# Interface mutations in an antibody Fv designed against a Prauserella GntR-type protein

The target is an HTH gntR-type domain-containing protein from Prauserella, possibly a single domain of it. The site is a mostly helical surface with acidic, nonpolar and small polar side chains.

Target sequence: MDHDGPDFVWEQVAADLRADIESGALAPGVRLPSESALASIYGVARGTIGRALLKLKEDGLVVTRFGRGTFVART

Starting Fv: VH: EVQLVESGGGLVKPGGSLKLSCAASGFTFRTGRMSWVRQTPEKRLEWVAMINLFNGNIYYPDSVKGRFTISRDNAKNTLYLQMSSLRSEDTAMYYCARLTKDKPIWYWGQGTLVTVSA VL: DIQMTQSPASQSASLGESVTITCLASQTVDDVLAWYQQKPGKSPQLLIYAIDNLADGVPSRFSGSGSGTKFSFKISSLQAEDFVSYYCQQHFRNTLTFGGGTKLEIK

Predicted starting complex, target first:
Amino acid sequence: MDHDGPDFVWEQVAADLRADIESGALAPGVRLPSESALASIYGVARGTIGRALLKLKEDGLVVTRFGRGTFVART
Amino acid sequence: EVQLVESGGGLVKPGGSLKLSCAASGFTFRTGRMSWVRQTPEKRLEWVAMINLFNGNIYYPDSVKGRFTISRDNAKNTLYLQMSSLRSEDTAMYYCARLTKDKPIWYWGQGTLVTVSA
Amino acid sequence: DIQMTQSPASQSASLGESVTITCLASQTVDDVLAWYQQKPGKSPQLLIYAIDNLADGVPSRFSGSGSGTKFSFKISSLQAEDFVSYYCQQHFRNTLTFGGGTKLEIK
């Protein structure tokens, strides 16, 4: 399927977080804000944050520790 | 490190206008939120404008809607508050505040005083 | 708008005592709830974010708790520098609202 429009909002959120992880503004091993806090920061639905974080996890940039939150992956 | 420095406060008559500036450093104007928050003489803290830097959306409470305008200059890393039709109840210390995504906390400047008096 | 009802508005206490301040939100604010200290002539300073996380450099005598709509802030073993003002703050979605503040006075 060709997608001709702008990136989905979740893709934009993922790209923005990726940029900070890659630049070191979000350092390896740090804990990210909760999904609710990220939803407030970005002004998007929590599901949009969840989708963005799923992409970052698939790409190996973050890890989720059940009951502890999501962390920037160590390199 | 996030630093916020407000300026442009002063004495103004009712019905007058002022433009406040917030010089920001330690981050880029790409994501997060910025807000103007005032503290009244009664010590109440009230937001008066908010911008979502990620999508550019702007929000105002009803008390100032139509009278205050938030804006930014990304090249200068500066946030502005244009205030018009000022009233005595707008007298307050005006703070610039920044919500970051690395810790979900608000950073505050030192404030600039606005006095609206005949 | 989400209203934050903070109580008490003022509280007297002695050194070494403990005090608790409460904020009640008019609707859920999830975990986006913070507590600030404000010394006279200064801007608000963060003490606690996300309900119960101490900001860097904040002594452990400060603590937060709660969920949803009801939140508490406690100072154990009051020190002389603690007799100042305190505010709760929420930033759920597109609003930023504060409790009315609590002025803590030495008895």

Numbering is sequential along each chain. On the target, Ile41 and Tyr42 form a nonpolar patch, flanked by acidic Asp16 and Asp20 and by the small residues Ser34, Ser36, Ala37 and Ser40. All structures and outcomes here are computed, not measured. Each variant is compared with its parent, the best design up to that point.

## 1. Light-chain Val32Phe

Light-chain Val32Phe gives a predicted worse binder. Valine rests against target Ala37, and phenylalanine also reaches Ser36 and Ser40. However, hydrogen bonds from light-chain Asp31 to target Ser34 and from light-chain His91 to target Ser40 disappear, suggesting that the ring displaces its polar neighbours.

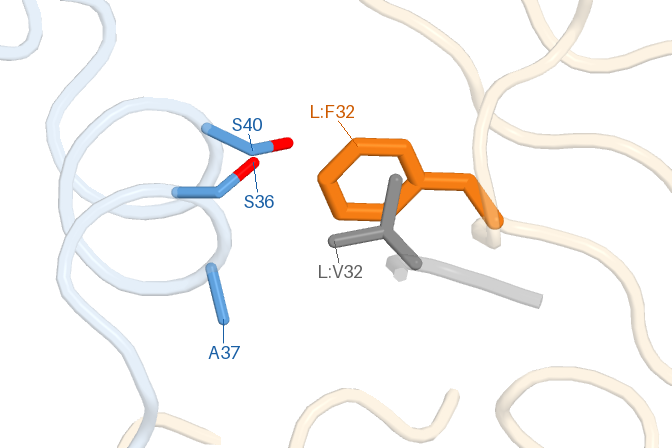
Light-chain Val32Phe, with the old side chain gray, the new one orange, and target Ser36, Ala37 and Ser40 blue. Only one of the repeated predictions is pictured each time, with dashes for its possible hydrogen bonds; the text goes by what most predictions agree on, which may be fewer bonds.

## 2. Heavy-chain Asn52Tyr and Asp102Ser

With heavy-chain Asn52Tyr and Asp102Ser, predicted binding goes up. In CDR-H2, asparagine's hydrogen bond to the target Tyr42 backbone gives way to a ring lying across target Ile41, Tyr42 and Gly43. Heavy-chain residue 102 remains peripheral, near target Leu26 and Pro33. Covering the nonpolar patch plausibly helps, although this variant cannot separate the mutations. Both are carried forward.

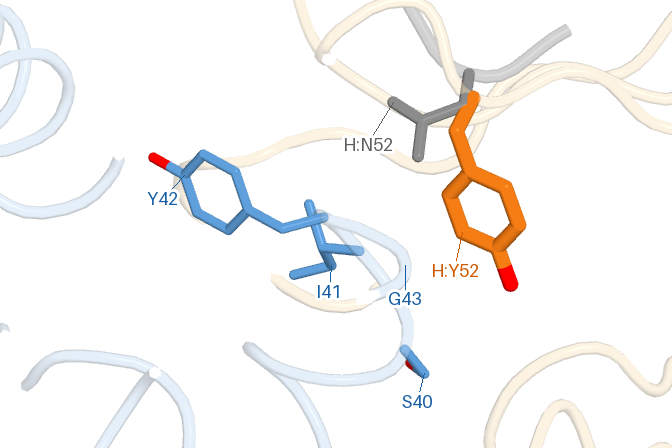
Heavy-chain Asn52Tyr beside target Ser40, Ile41, Tyr42 and Gly43.

## 3. Heavy-chain Gly32Leu and light-chain Asp31Gly

In the mutant combining heavy-chain Gly32Leu and light-chain Asp31Gly, modelled binding is greatly diminished. The parent's glycine grazes target Ile41, and its aspartate hydrogen-bonds to target Ser34. The variant cannot be placed reliably on the target, so crowding and loss of that bond are only possible explanations. The parent is kept.

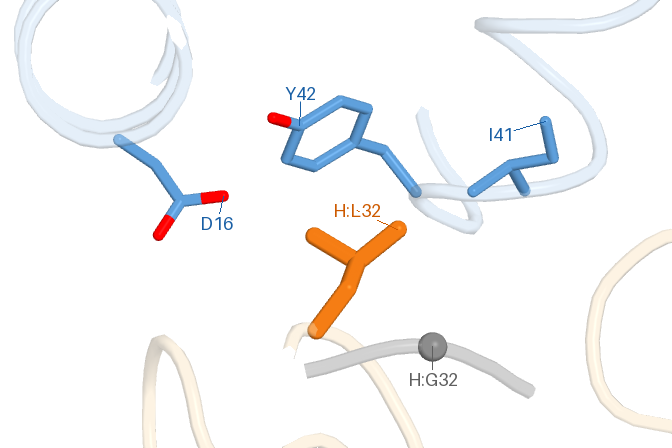
Heavy-chain Gly32Leu with target Asp16, Ile41 and Tyr42.

## 4. Heavy-chain Thr100Leu and light-chain Asp31Gly

Pairing heavy-chain Thr100Leu with light-chain Asp31Gly sharply weakens the computed interaction. Leucine, like threonine, only skims target Ile41, while glycine gives up the hydrogen bond to target Ser34 and may loosen CDR-L1. Suspicion falls on the light-chain mutation, shared with the previous variant, but its effect is not isolated. Neither mutation is retained.

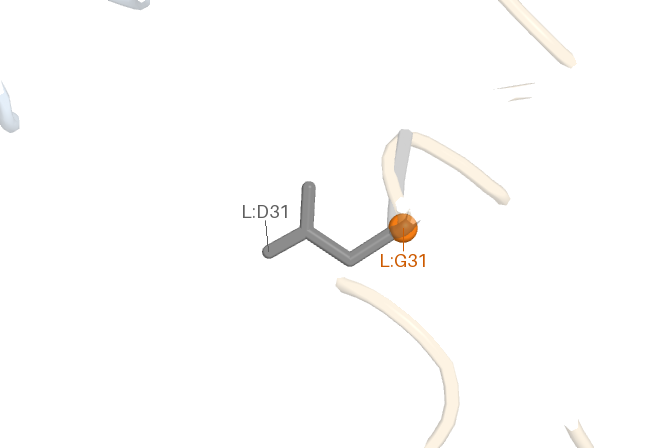
Light-chain Asp31Gly, with the parent laid onto the variant's pose and no target residue near enough to draw.

## 5. Heavy-chain Arg33Tyr

If heavy-chain Arg33Tyr is introduced, the Fv is expected to be a far looser partner. The CDR-H1 arginine donates a hydrogen bond to the target Ser40 backbone. With tyrosine, no dependable binding arrangement emerges; a broad, rigid ring may fit poorly where a flexible chain is tolerated. The parent stands.

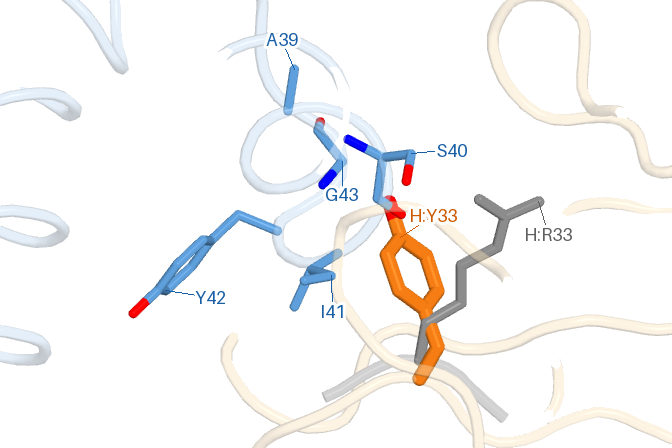
Heavy-chain Arg33Tyr laid onto the parent's pose, with target Ala39 through Gly43.

## 6. Heavy-chain Arg33Leu

Heavy-chain Arg33Leu yields a predicted better binder. Leucine forfeits the backbone bond and only brushes target Ser40 and Ile41, while heavy-chain Lys101 gains a hydrogen bond to target Tyr42. A side chain smaller than arginine or tyrosine may ease crowding, and it avoids holding a charge beside the nonpolar patch. The mutation is carried forward.

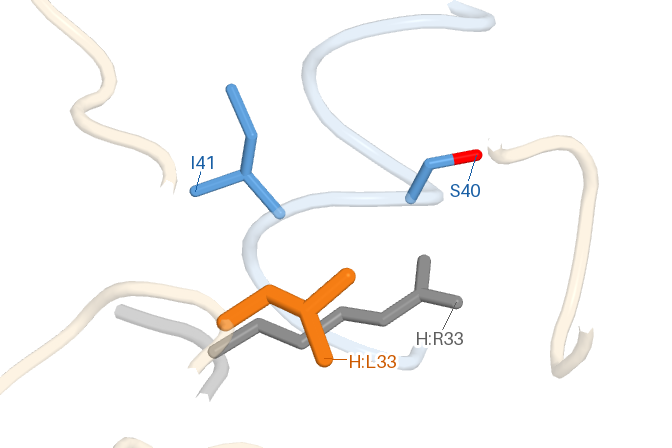
Heavy-chain Arg33Leu near target Ser40 and Ile41.

## 7. Heavy-chain Phe29Ser

With heavy-chain Phe29Ser, computed binding rises. Phenylalanine has no persistent target contact, whereas serine hydrogen-bonds to target Asp20. Heavy-chain Thr31 also gains a hydrogen bond and packing with target Asp16, although heavy-chain Arg30 loses its salt bridge to target Asp20. Small hydroxyl side chains in CDR-H1 appear to suit these carboxylates. This variant becomes the parent.

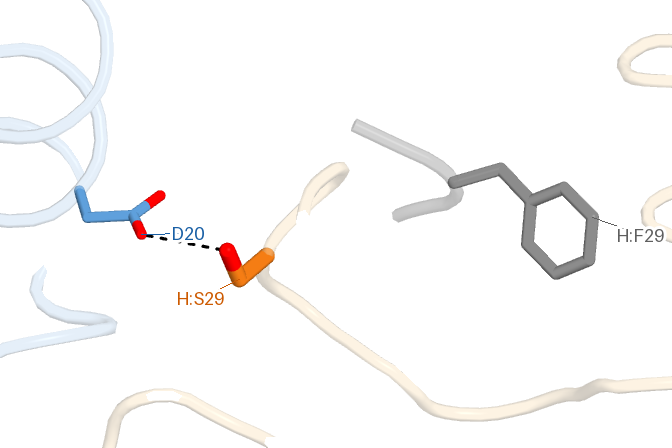
Heavy-chain Phe29Ser and target Asp20, with the earlier binder laid onto the new pose.

## 8. Heavy-chain Tyr52Asn and light-chain Asp30Gln

The mutant carrying heavy-chain Tyr52Asn and light-chain Asp30Gln shows diminished predicted binding. Asparagine offers a hydrogen bond to the target Ile41 backbone in place of the ring's broad contact, and heavy-chain Arg30 loses its salt bridge to target Asp16. Glutamine preserves aspartate's contacts with target Ser36, making the missing ring the likelier, though unproven, cause. Both mutations are dropped.

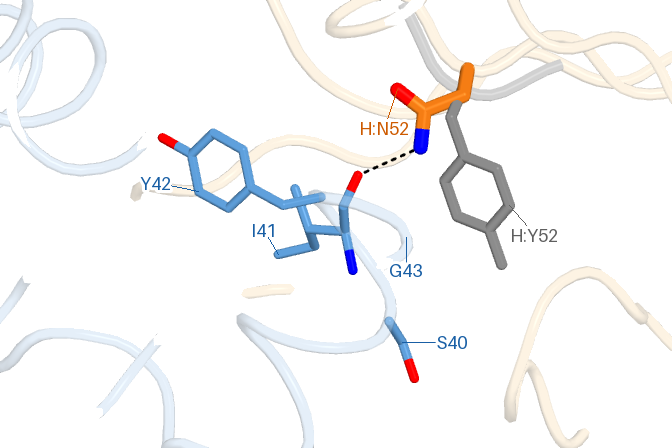
Heavy-chain Tyr52Asn with target Ser40, Ile41, Tyr42 and Gly43.

## 9. Heavy-chain Thr31Arg

Heavy-chain Thr31Arg weakens the modelled interaction. Both side chains lie against target Asp16, but threonine's hydrogen bond becomes a salt bridge. The charge pairing may not repay the cost of ordering and desolvating a long arginine. Threonine stays.

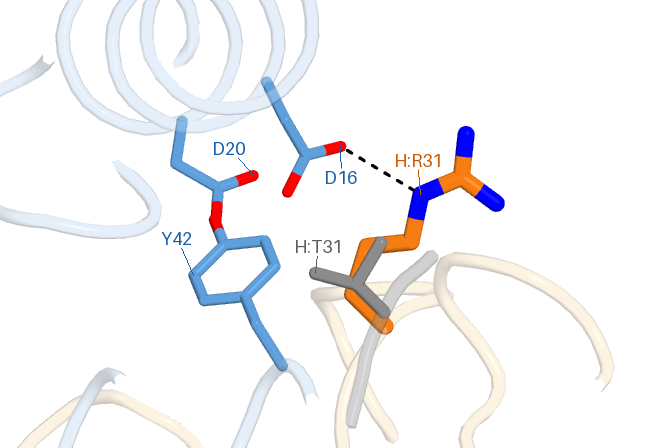
Heavy-chain Thr31Arg with target Asp16, Asp20 and Tyr42.

## 10. Heavy-chain Pro104Tyr

If heavy-chain Pro104Tyr is built in, the target is predicted to find the Fv a looser partner. Proline sits against target Pro33 and Ile41; tyrosine keeps the Ile41 contact but trades Pro33 for Ala37. Its bulk may fit this nonpolar corner less closely than proline's compact ring. The parent is unchanged.

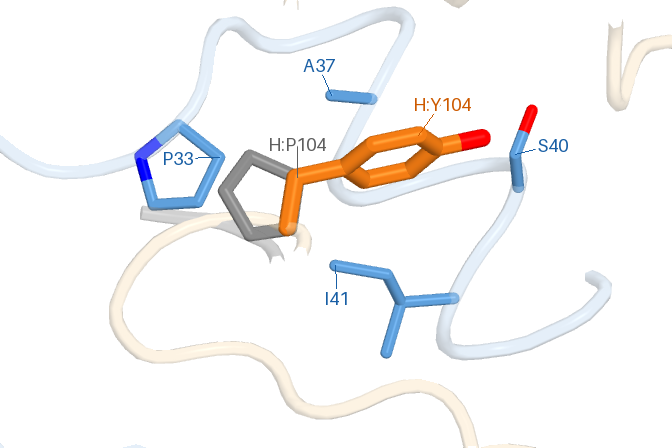
Heavy-chain Pro104Tyr among target Pro33, Ala37, Ser40 and Ile41.

## 11. Heavy-chain Gly32Leu

Heavy-chain Gly32Leu alone is predicted to make a far worse binder. Leucine adds packing against target Ile41 and Tyr42, but heavy-chain Ser29 and Thr31 lose their hydrogen bonds to target Asp20 and Asp16, respectively. Glycine, which is retained, probably permits the CDR-H1 shape that presents these donors.

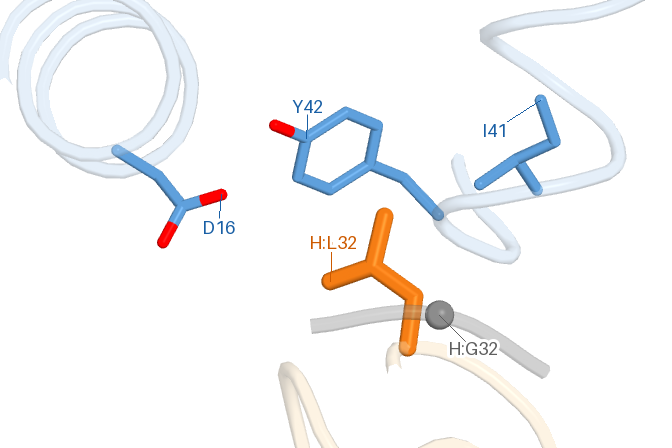
Heavy-chain Gly32Leu beside target Asp16, Ile41 and Tyr42.

## 12. Heavy-chain Pro104Asp and light-chain Asp30Arg

With heavy-chain Pro104Asp and light-chain Asp30Arg, predicted binding stays about level. The new aspartate still meets target Pro33 but exchanges Ile41 for Ala37. The arginine touches target Ser36 without the former hydrogen bond and brings positive charge close to target Arg46. These seemingly unfavorable contacts do not explain the neutral result. The parent is kept.

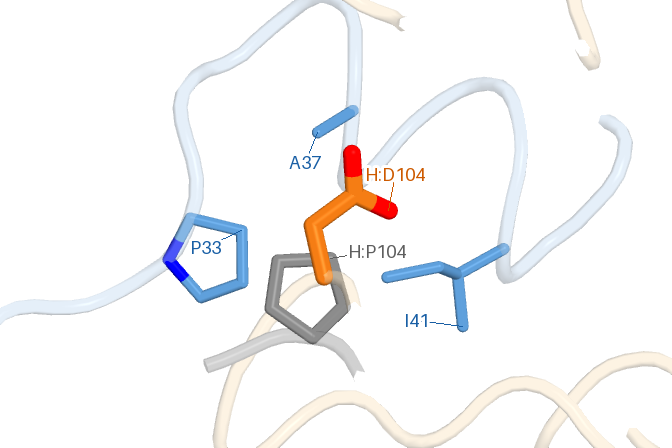
Heavy-chain Pro104Asp with target Pro33, Ala37 and Ile41.

## 13. Heavy-chain Tyr52Ser

In the heavy-chain Tyr52Ser mutant, computed binding is reduced. Serine maintains none of the ring's contacts with target Ile41, Tyr42 and Gly43, and heavy-chain Phe54 loses touch with target Val44. This single mutation supports a contribution from the tyrosine itself, which remains in place.

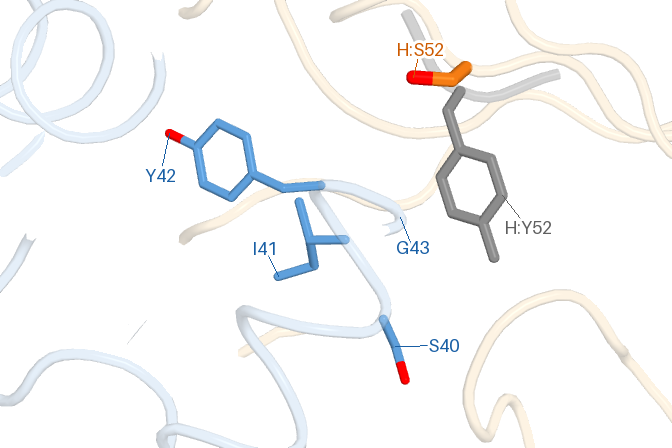
Heavy-chain Tyr52Ser with target Ser40, Ile41, Tyr42 and Gly43.

## 14. Heavy-chain Leu99Asp and light-chain Asn94Ile

Together, heavy-chain Leu99Asp and light-chain Asn94Ile greatly weaken the predicted interaction. Aspartate occupies leucine's place against target Ile41, where shielding a carboxylate from water is probably costly. Light-chain residue 94 makes no lasting target contact in either form, though an indirect effect remains possible. Neither mutation is kept.

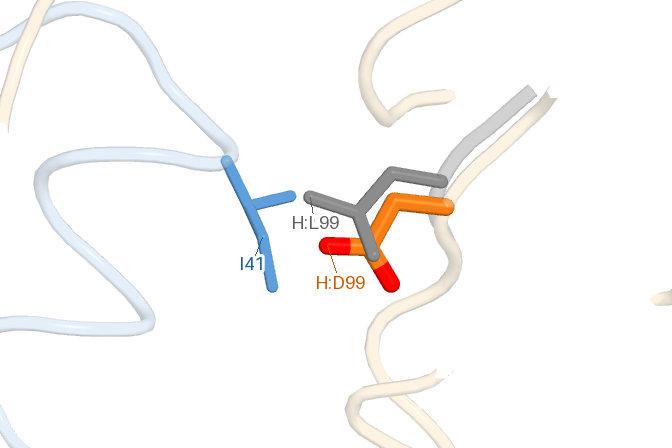
Heavy-chain Leu99Asp next to target Ile41.

## 15. Heavy-chain Thr100Ala

If heavy-chain Thr100Ala is introduced, the Fv is expected to bind about as tightly as its parent. Both residues only graze target Ile41, so threonine's hydroxyl appears to contribute little. The mutation is not carried forward.

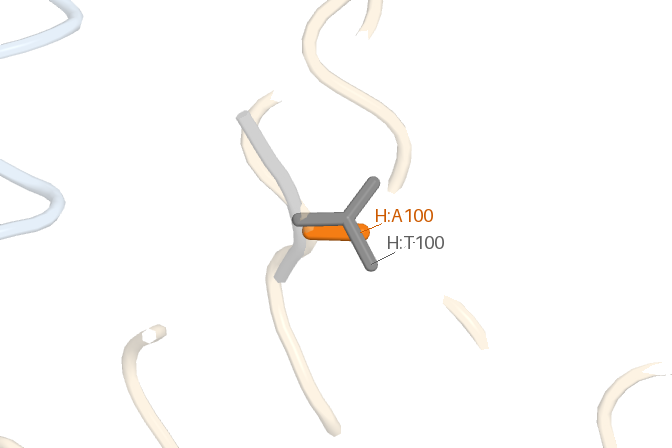
Heavy-chain Thr100Ala, with no target residue close enough to draw.

## Final design and target preferences

The best design is variant 7, carrying heavy-chain Phe29Ser, Arg33Leu, Asn52Tyr and Asp102Ser. Its interface is confidently modelled, and it is predicted to bind far better than the starting Fv.

Final Fv: VH: EVQLVESGGGLVKPGGSLKLSCAASGFTSRTGLMSWVRQTPEKRLEWVAMIYLFNGNIYYPDSVKGRFTISRDNAKNTLYLQMSSLRSEDTAMYYCARLTKSKPIWYWGQGTLVTVSA VL: DIQMTQSPASQSASLGESVTITCLASQTVDDVLAWYQQKPGKSPQLLIYAIDNLADGVPSRFSGSGSGTKFSFKISSLQAEDFVSYYCQQHFRNTLTFGGGTKLEIK

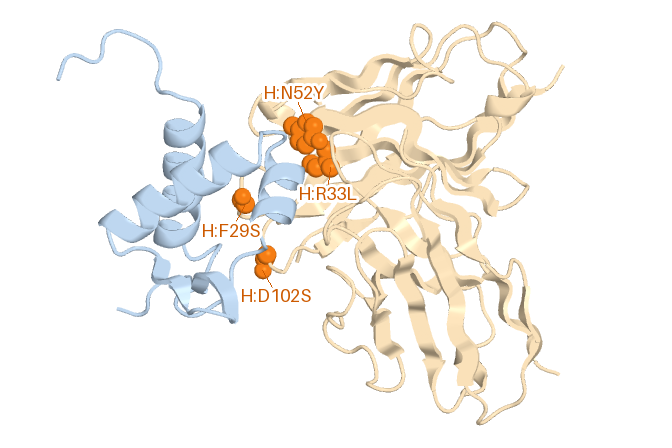
The final complex, with the target pale blue, the binder pale orange and side chains that differ from the start as orange spheres.

The predictions favor aromatic and nonpolar cover around target Ile41 and Tyr42, supplied by heavy-chain Tyr52, Phe54, Leu99 and Pro104, with leucine preferred at heavy-chain position 33. At target Asp16 and Asp20, they favor short hydrogen-bond donors at heavy-chain positions 29 and 31, alongside salt bridges from heavy-chain Arg30 and Lys101. Light-chain Asp30, Asp31 and His91 hydrogen-bond to the target's serines, and compact light-chain Val32 meets target Ala37.

The predictions disfavor aromatic bulk at light-chain position 32 and heavy-chain positions 33 and 104. In the heavy chain, they also disfavor arginine at 31, leucine in place of Gly32 and a small polar residue at 52. Paired mutations suggest, less firmly, avoiding an acid at heavy-chain position 99 and glycine at light-chain position 31. Added contact is generally a poor trade in these models when it disrupts the hydrogen bonds of neighbouring residues.